# Antibody side-chain swaps against a bacterial glutamine amidotransferase

The target was a bacterial glutamine amidotransferase, possibly one domain of a larger protein. Its site was a patch of strands and neighbouring loops, and the binder was an antibody Fv.

Target sequence: MKTLIIDNYDSFTNNIAQYVYRVTNVSPVVVTNDYPFHKINLSEFNNIILSPGPGTPEKDEDFGICKRIIKEVNMPILGICLGHQGINHCFGGEVGKAPKPVHGYKELIVNSGDNLFKGLPNSFFAVRYHSLICTKLAPSLEATAYTQDGLIMAIAHKELPIYGVQFHPESIDSEFGVELIKNFIDISAEKSYRRPLHVRDFA

Starting design: VH: QVQLQESGPGLVKPSETLSLTCTVSGFSYKINFWHWVRQAPGKGLEWLGVIAFDGTASYNTPFTSRLTISVDTSKNQFSLKLSSVTAADTAVYYCARIFGEAFDHWGQGTLVTVSS VL: EIVLTQSPDFQSVTPKEKVTITCRASQSIDSYLHWYQQKPDQSPKLLIKHASTLESGIPSRFSGSGSGTDFTLTINSLEAEDAATYYCQQSDSSPKTFGQGTKLEIK

Predicted structure:
Amino acid sequence: MKTLIIDNYDSFTNNIAQYVYRVTNVSPVVVTNDYPFHKINLSEFNNIILSPGPGTPEKDEDFGICKRIIKEVNMPILGICLGHQGINHCFGGEVGKAPKPVHGYKELIVNSGDNLFKGLPNSFFAVRYHSLICTKLAPSLEATAYTQDGLIMAIAHKELPIYGVQFHPESIDSEFGVELIKNFIDISAEKSYRRPLHVRDFA
Amino acid sequence: QVQLQESGPGLVKPSETLSLTCTVSGFSYKINFWHWVRQAPGKGLEWLGVIAFDGTASYNTPFTSRLTISVDTSKNQFSLKLSSVTAADTAVYYCARIFGEAFDHWGQGTLVTVSS
Amino acid sequence: EIVLTQSPDFQSVTPKEKVTITCRASQSIDSYLHWYQQKPDQSPKLLIKHASTLESGIPSRFSGSGSGTDFTLTINSLEAEDAATYYCQQSDSSPKTFGQGTKLEIK
């Protein structure tokens, strides 16, 4: 399995890359969110991970090519923090300020036990680093994890293999981060790879 | 759509155990924390505790010695047991959910009277 | 634990008047205060989250303000259906606590 990571200029994108390598024995390709979309050979990848990052998915300078990837690329996608928020935004949901901004705090979450969470405990501790959250989900998305205070911590598209997590599985202090990444890779392996349209459809 | 419904005996004798069940309708059963709140007649609301699907529970301090909250995964139910009840435990008992840090869904409530 | 004290305990009000209910916290709770309406024999109904954010479907005559320790629920141009008991609730710290309630009656 070969992963493309879109780096939203996050200090810890390399942790995501290391987890993917641990799971697959294949180094992912990492490009920044301002990399030219048309230069990406999508046919060489099986899935895409959208990194954390500063700012808001509502500003193109903060989210770059991630917006186009979510809307146009027919592949499994995992969005982390900013990437998770961007998935919701791109499908028509709302992103707003978190009630309590969080800077590296561990918190107990409950989860669906499906997809990304397959084989994991129903509750576990995860690291949060964010000032924004999904305040309203798009109709095509569903919540798959919450905090004790009812804050959305994960989402899944109802039909497409598109997933988001608000917490940071790539943090050393998050429980089961490598297992969550493995579950995403396993989903990618189970889905029939559909070839993207020719490059000009994406340029 | 989440729906919550409390059920259980409306009358409990002093010194016995109050036992209630909350039935959850909807897909979100596993991904929420479920709360119990009570309201004595003519009084305010009192938070009792919370449970997750895996049985992880936390209790308001005054109740830690008498209160047990549990799950029944086969029935999508959460239960409350309060031991050694007195007349002070007479209340309407609600199960509830928190979304966005506030209680956005409540059951209809069930009155439990502690009397001989 | 954080104690919330509401004022007044009871108020008799006339339709179309402005009504103000206050809630005071025993320590700073930032903006982590929520307001509920409870009519007789009904469950509480969420009105306002985080001091000032109106819940979806709640009439715009309801508003909230405050931060820290002092909070206010305001009903601009009271309607007869607003006769109820109102509670504040804090989510800053465990255990979650409620104010003692403010009962509004129509004159």

Residues are numbered sequentially along each chain, not by an antibody scheme. Every structure here, and every gain, loss or neutral effect, was computed rather than measured. Each mutant was made from the running best, and a swap was carried forward only where stated.

## 1. Heavy-chain Ile31Val

Ile31, in CDR-H1, rested against target Asn111, Ser112 and Tyr146. On this prediction, Ile31Val would make binding weaker. The mutant could not be placed reliably on the target. With the starting residues around it, the shorter side chain may have lost useful packing.

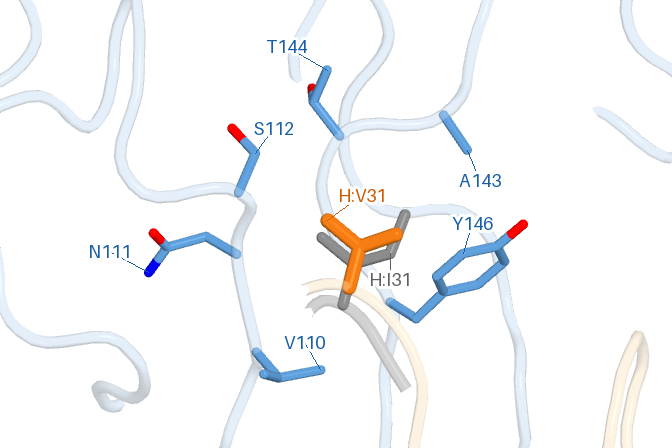
Heavy-chain Ile31Val, with the old side chain in gray, the new one in orange, and target residues including Asn111, Ser112 and Tyr146 in blue. The close-ups each come from a single predicted structure, whose polar contacts are dashed; some don't hold up in repeat predictions, and the text doesn't count them.

## 2. Heavy-chain Phe53Leu

Phe53, in CDR-H2, lay against target Asn122. The Phe53Leu mutant was compared with the running best, and its predicted binding was judged worse. Leucine made no lasting contact, and heavy-chain Asp54 lost its backbone hydrogen bond to Asn122. The swap probably removed the ring's support without offering anything in return.

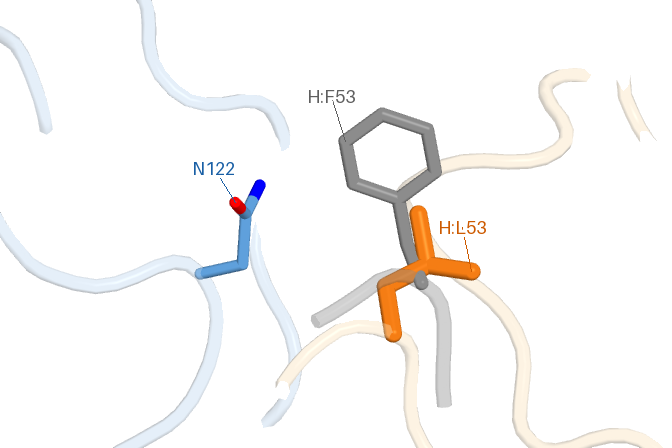
Heavy-chain Phe53Leu beside target Asn122.

## 3. Heavy-chain Phe27Trp

Phe27, in CDR-H1, had no consistent contact with the target. Were the binder to take on Phe27Trp, the expected result would be a large loss of binding. No dependable complex emerged, and the contacts did not explain the loss. The larger ring may have disturbed the loop's own shape.

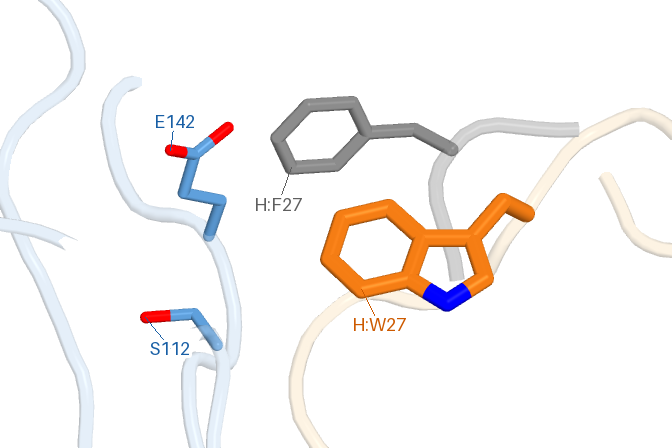
Heavy-chain Phe27Trp overlaid on the earlier design's pose, with target Ser112 and Glu142.

## 4. Heavy-chain Asp54Glu

Asp54, in CDR-H2, touched target Asn122 and hydrogen-bonded to it through its own backbone. It also bonded to the side chain and backbone of target Ser123. In the model, Asp54Glu lowered affinity sharply. The binding mode became uncertain. Glutamate keeps the charge, so its extra methylene probably spoiled the spacing these bonds needed.

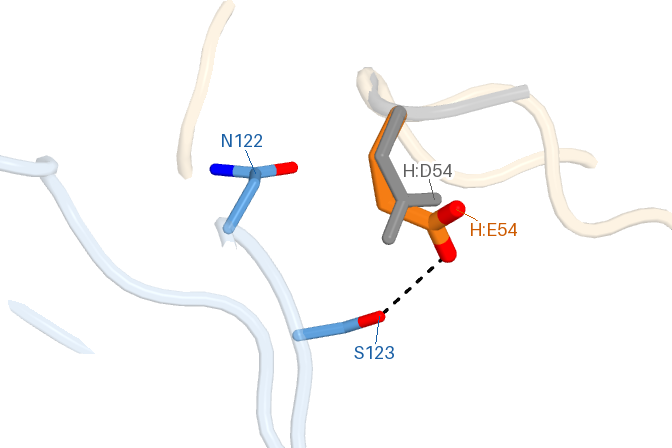
Heavy-chain Asp54Glu with target Asn122 and Ser123.

## 5. Heavy-chain Val50Ala

Val50, in CDR-H2, sat against target Gln148. With Val50Ala introduced, the prediction showed much looser binding. The new contacts could not be read with confidence, but alanine may have been too small to fill the space beside Gln148.

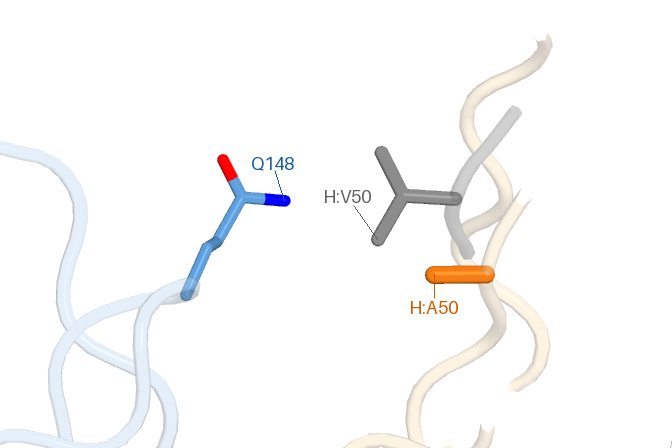
Heavy-chain Val50Ala beside target Gln148.

## 6. Heavy-chain Ile98Leu

Ile98, in CDR-H3, pressed against target Asp149. By this calculation, Ile98Leu would make binding far weaker. The model gave no trustworthy placement. Leucine matches isoleucine in size but branches farther from the backbone, which suggested that shape mattered here.

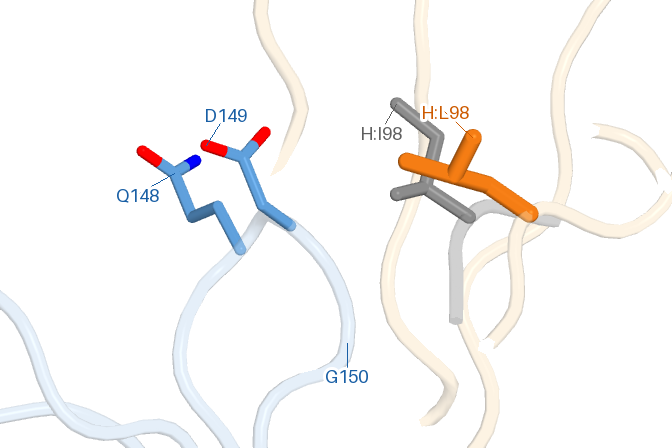
Heavy-chain Ile98Leu with target Gln148, Asp149 and Gly150.

## 7. Light-chain Tyr32Leu

Tyr32, in CDR-L1, covered target Pro99 and Lys100 and hydrogen-bonded to the Pro99 backbone. Set against the running best, Tyr32Leu was judged far worse in computed binding. Its position on the target was unresolved. Leucine has neither a flat ring nor a hydroxyl, and either absence could have mattered.

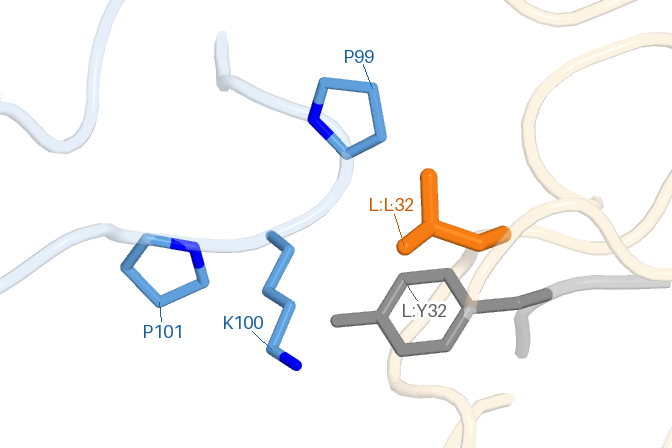
Light-chain Tyr32Leu with target Pro99, Lys100 and Pro101.

## 8. Light-chain Tyr32Met

This swap put a flexible side chain in place of the same tyrosine, next to target Pro99 and Lys100. Were the binder to adopt Tyr32Met, the predicted result would be a loss of binding. Again no reliable complex formed. Methionine may have adapted better than leucine, but it could not replace the ring and its hydrogen bond.

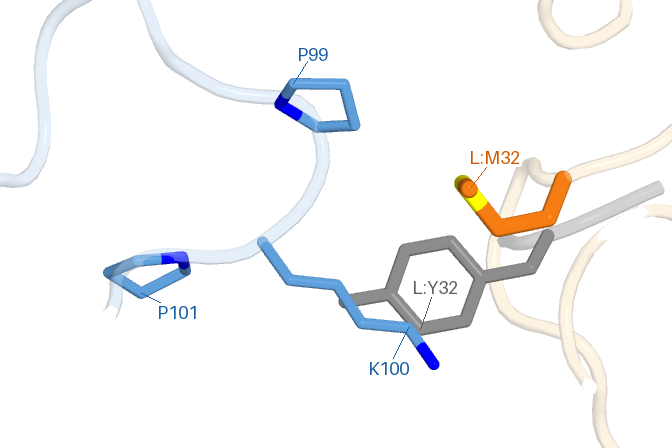
Light-chain Tyr32Met with target Pro99, Lys100 and Pro101.

## 9. Heavy-chain Ile31Phe

An aromatic ring replaced the CDR-H1 isoleucine that met target Asn111, Ser112 and Tyr146. The computed effect of Ile31Phe was a steep drop in affinity. The mutant had no convincing bound arrangement, possibly because the ring was too bulky for this spot.

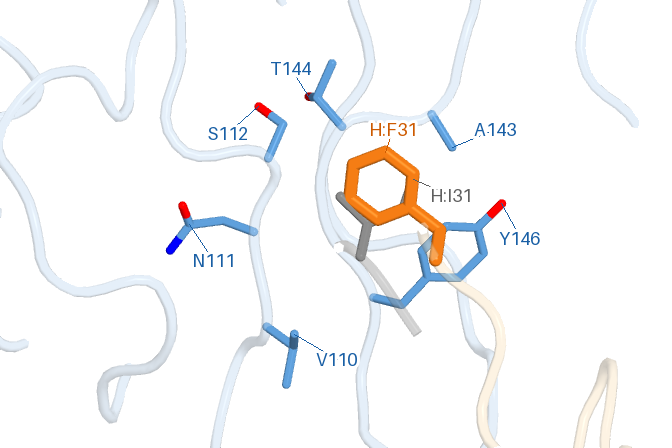
Heavy-chain Ile31Phe with target Asn111, Ser112, Thr144 and Tyr146.

## 10. Heavy-chain Glu101Pro

Glu101, in CDR-H3, touched target Pro99 and Asp149. It shared a backbone-to-backbone hydrogen bond with Asp149, although their negative charges lay close together. With Glu101Pro in place, modelled binding was much looser. The contacts were left uncertain. Proline removes the repulsion, but it also lacks a backbone NH and restricts the chain, so it probably disrupted the backbone pairing.

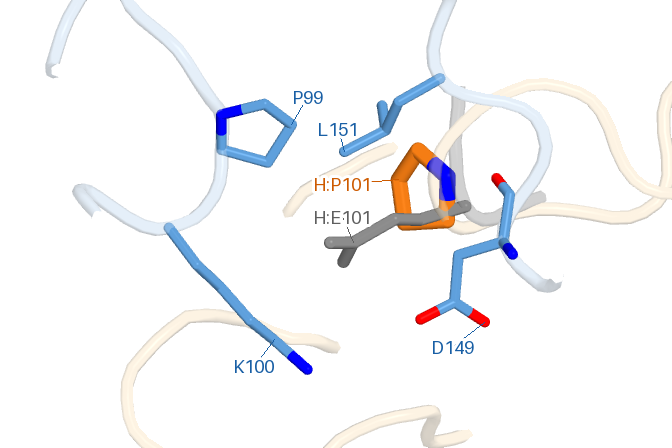
Heavy-chain Glu101Pro overlaid on the earlier design's pose, with target Pro99, Asp149 and Leu151.

## 11. Heavy-chain Phe33Trp

Phe33, in CDR-H1, nestled among target Leu108, Val110, Thr147 and Gln148. On this prediction, Phe33Trp would make binding stronger, and the mutant became the running best. Tryptophan kept those neighbours and added a hydrogen bond to the Thr147 backbone. Its indole likely suited the patch by offering both a broad nonpolar face and an NH donor.

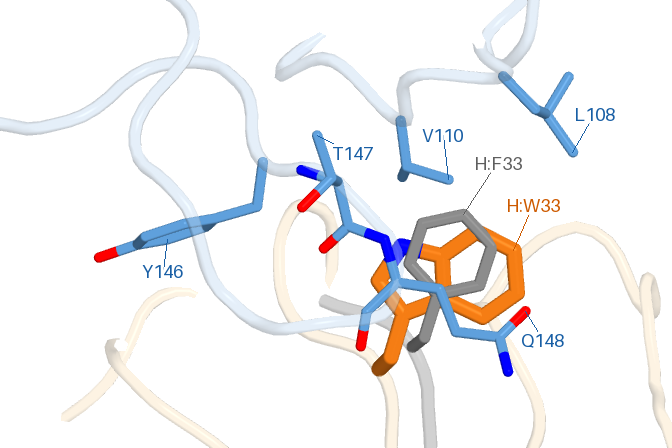
Heavy-chain Phe33Trp with target Leu108, Val110, Thr147 and Gln148.

## 12. Heavy-chain Glu101Met

Glu101 still touched target Pro99 and paired its backbone with the like-charged Asp149. Glu101Met was assessed against the running best, and its predicted binding was judged about equivalent, so glutamate stayed. Methionine kept the backbone bond and the Pro99 contact, and leaned on target Leu151 instead of Asp149. Heavy-chain Asp54 also regained its bond to the target Ser123 backbone. Since removing the charge brought no clear gain, the backbone probably mattered more than the side chain.

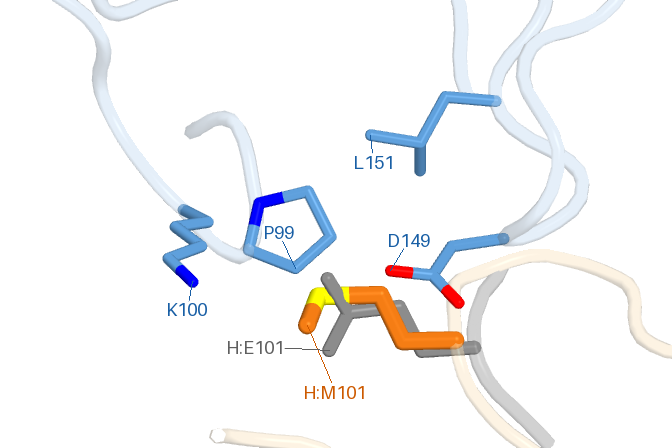
Heavy-chain Glu101Met with target Pro99, Asp149 and Leu151.

## 13. Light-chain Ser91Trp

Ser91, in CDR-L3, only grazed target Lys100 in the running best. Were the binder to carry Ser91Trp, a large loss of binding would be expected. Tryptophan reached target Pro99, a contact that did not account for the loss. Its bulk may have crowded the binder residues already gathered there.

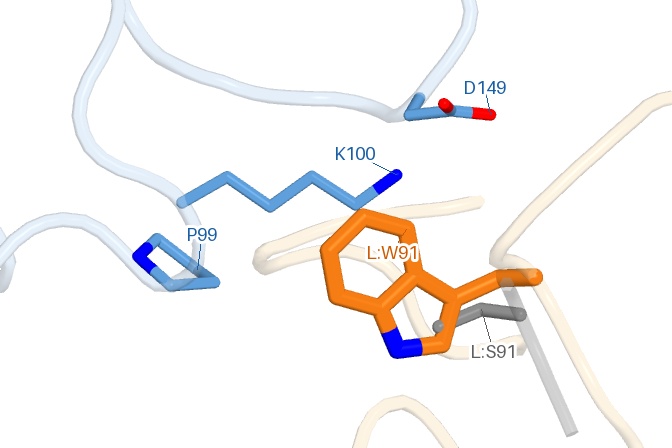
Light-chain Ser91Trp with target Pro99, Lys100 and Asp149.

## 14. Heavy-chain Ile98Gln

A polar amide replaced the CDR-H3 isoleucine resting on target Asp149. In the model, Ile98Gln lowered affinity greatly. No clear docking arrangement resulted. Together with the leucine mutant, this suggested a need for isoleucine's branching close to the backbone, which neither replacement supplied.

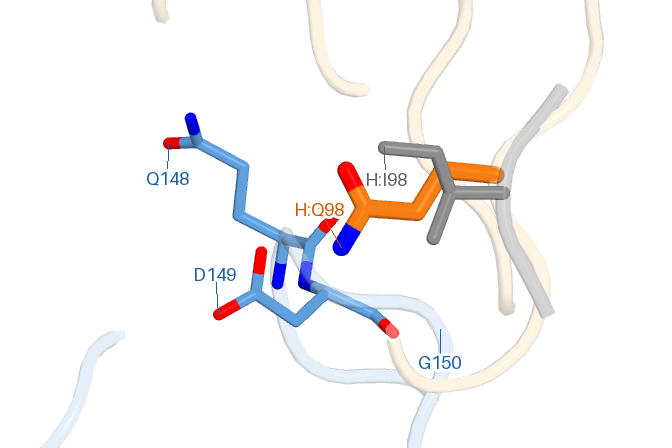
Heavy-chain Ile98Gln overlaid on the earlier design's pose, with target Gln148, Asp149 and Gly150.

## 15. Heavy-chain Ile31Val

Alongside heavy-chain Trp33, Ile31 touched target Ala143 and Thr144 as well as Asn111, Ser112 and Tyr146. With Ile31Val introduced here, the prediction showed tighter binding, and the mutant became the running best. Valine kept Ser112, Thr144 and Tyr146 as partners.

The same swap had hurt in the first mutant, and the backgrounds differed only by Phe33Trp. Tryptophan may have shifted how the loop sat, so that a smaller side chain now fitted better.

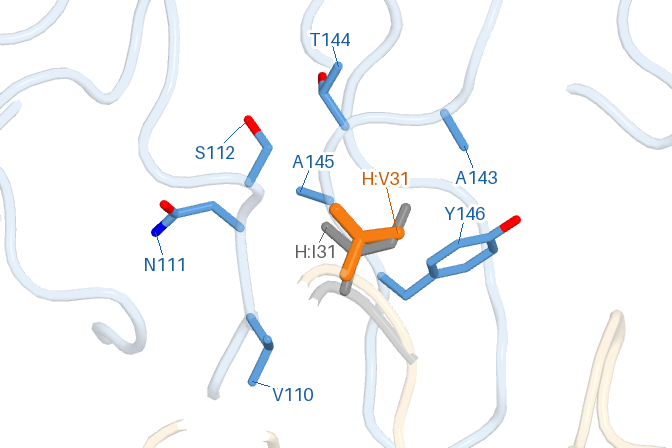
Heavy-chain Ile31Val with target Asn111, Ser112, Ala143, Thr144 and Tyr146.

## 16. Heavy-chain Phe53Ser

Phe53 now lay against target Val110 and Asn122. On this prediction, Phe53Ser would make binding stronger, and the swap was kept. Serine hydrogen-bonded to Asn122, heavy-chain Asp54 recovered its backbone bond to that residue, and heavy-chain Val31 gained contact with target Asn111. A small polar group probably complemented the asparagine in a way leucine could not, though leucine was tried in an earlier background.

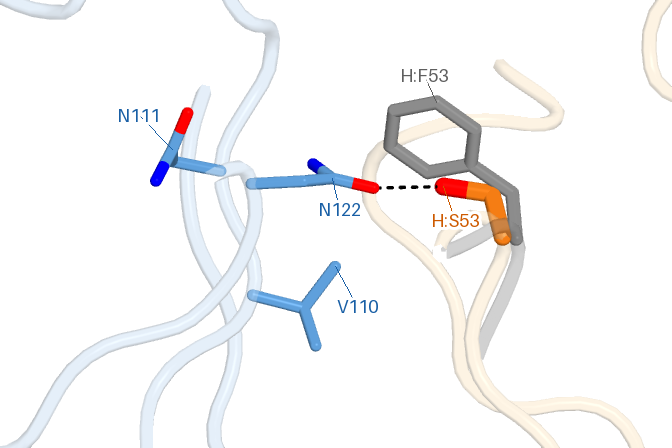
Heavy-chain Phe53Ser with target Val110, Asn111 and Asn122.

## The final design

The overall best carried heavy-chain Ile31Val + Phe33Trp + Phe53Ser, with the light chain unchanged. Its predicted binding was far better than that of the start, and its interface was modelled with confidence.

Final design: VH: QVQLQESGPGLVKPSETLSLTCTVSGFSYKVNWWHWVRQAPGKGLEWLGVIASDGTASYNTPFTSRLTISVDTSKNQFSLKLSSVTAADTAVYYCARIFGEAFDHWGQGTLVTVSS VL: EIVLTQSPDFQSVTPKEKVTITCRASQSIDSYLHWYQQKPDQSPKLLIKHASTLESGIPSRFSGSGSGTDFTLTINSLEAEDAATYYCQQSDSSPKTFGQGTKLEIK

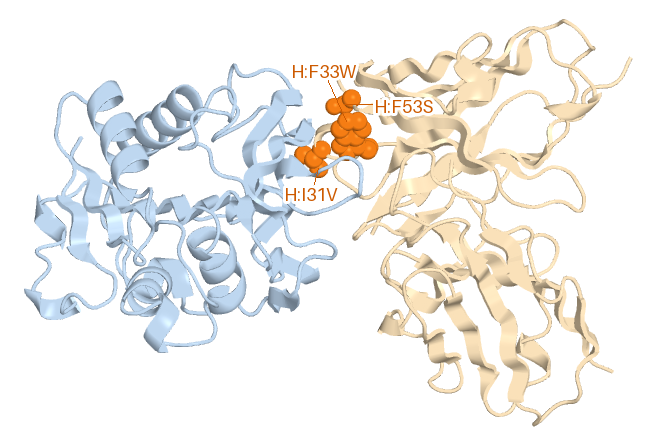
The final complex, with the target in pale blue, the binder in pale orange, and side chains that differ from the start as orange spheres.

## What this target wants from a binder

The predictions favored tryptophan at heavy-chain 33, covering target Leu108 and Val110 and, in the final model, bonding to the backbones of Tyr146 and Thr147. Heavy-chain 31 suited a compact branched residue, with valine preferred only once Trp33 was present. Target Asn122 and Ser123 were best met by short polar side chains, heavy-chain Ser53 and Asp54.

Along target Gln148 to Gly150, the models favored keeping heavy-chain Val50 and Ile98, plus a backbone able to hydrogen-bond at heavy-chain 101, where glutamate and methionine both served. Light-chain 32 did best as tyrosine, against target Pro99 and Lys100. Other contacts persisted but were never varied, including heavy-chain Phe99 on target Tyr146 and Ile152, and the salt bridge from light-chain Lys96 to target Asp149.

The predictions argued against added bulk at heavy-chain 27 and 31 or light-chain 91, and against leucine or methionine at light-chain 32. Elsewhere in the heavy chain, they disfavored alanine at 50, leucine at 53, a longer acid at 54, leucine or glutamine at 98, and proline at 101.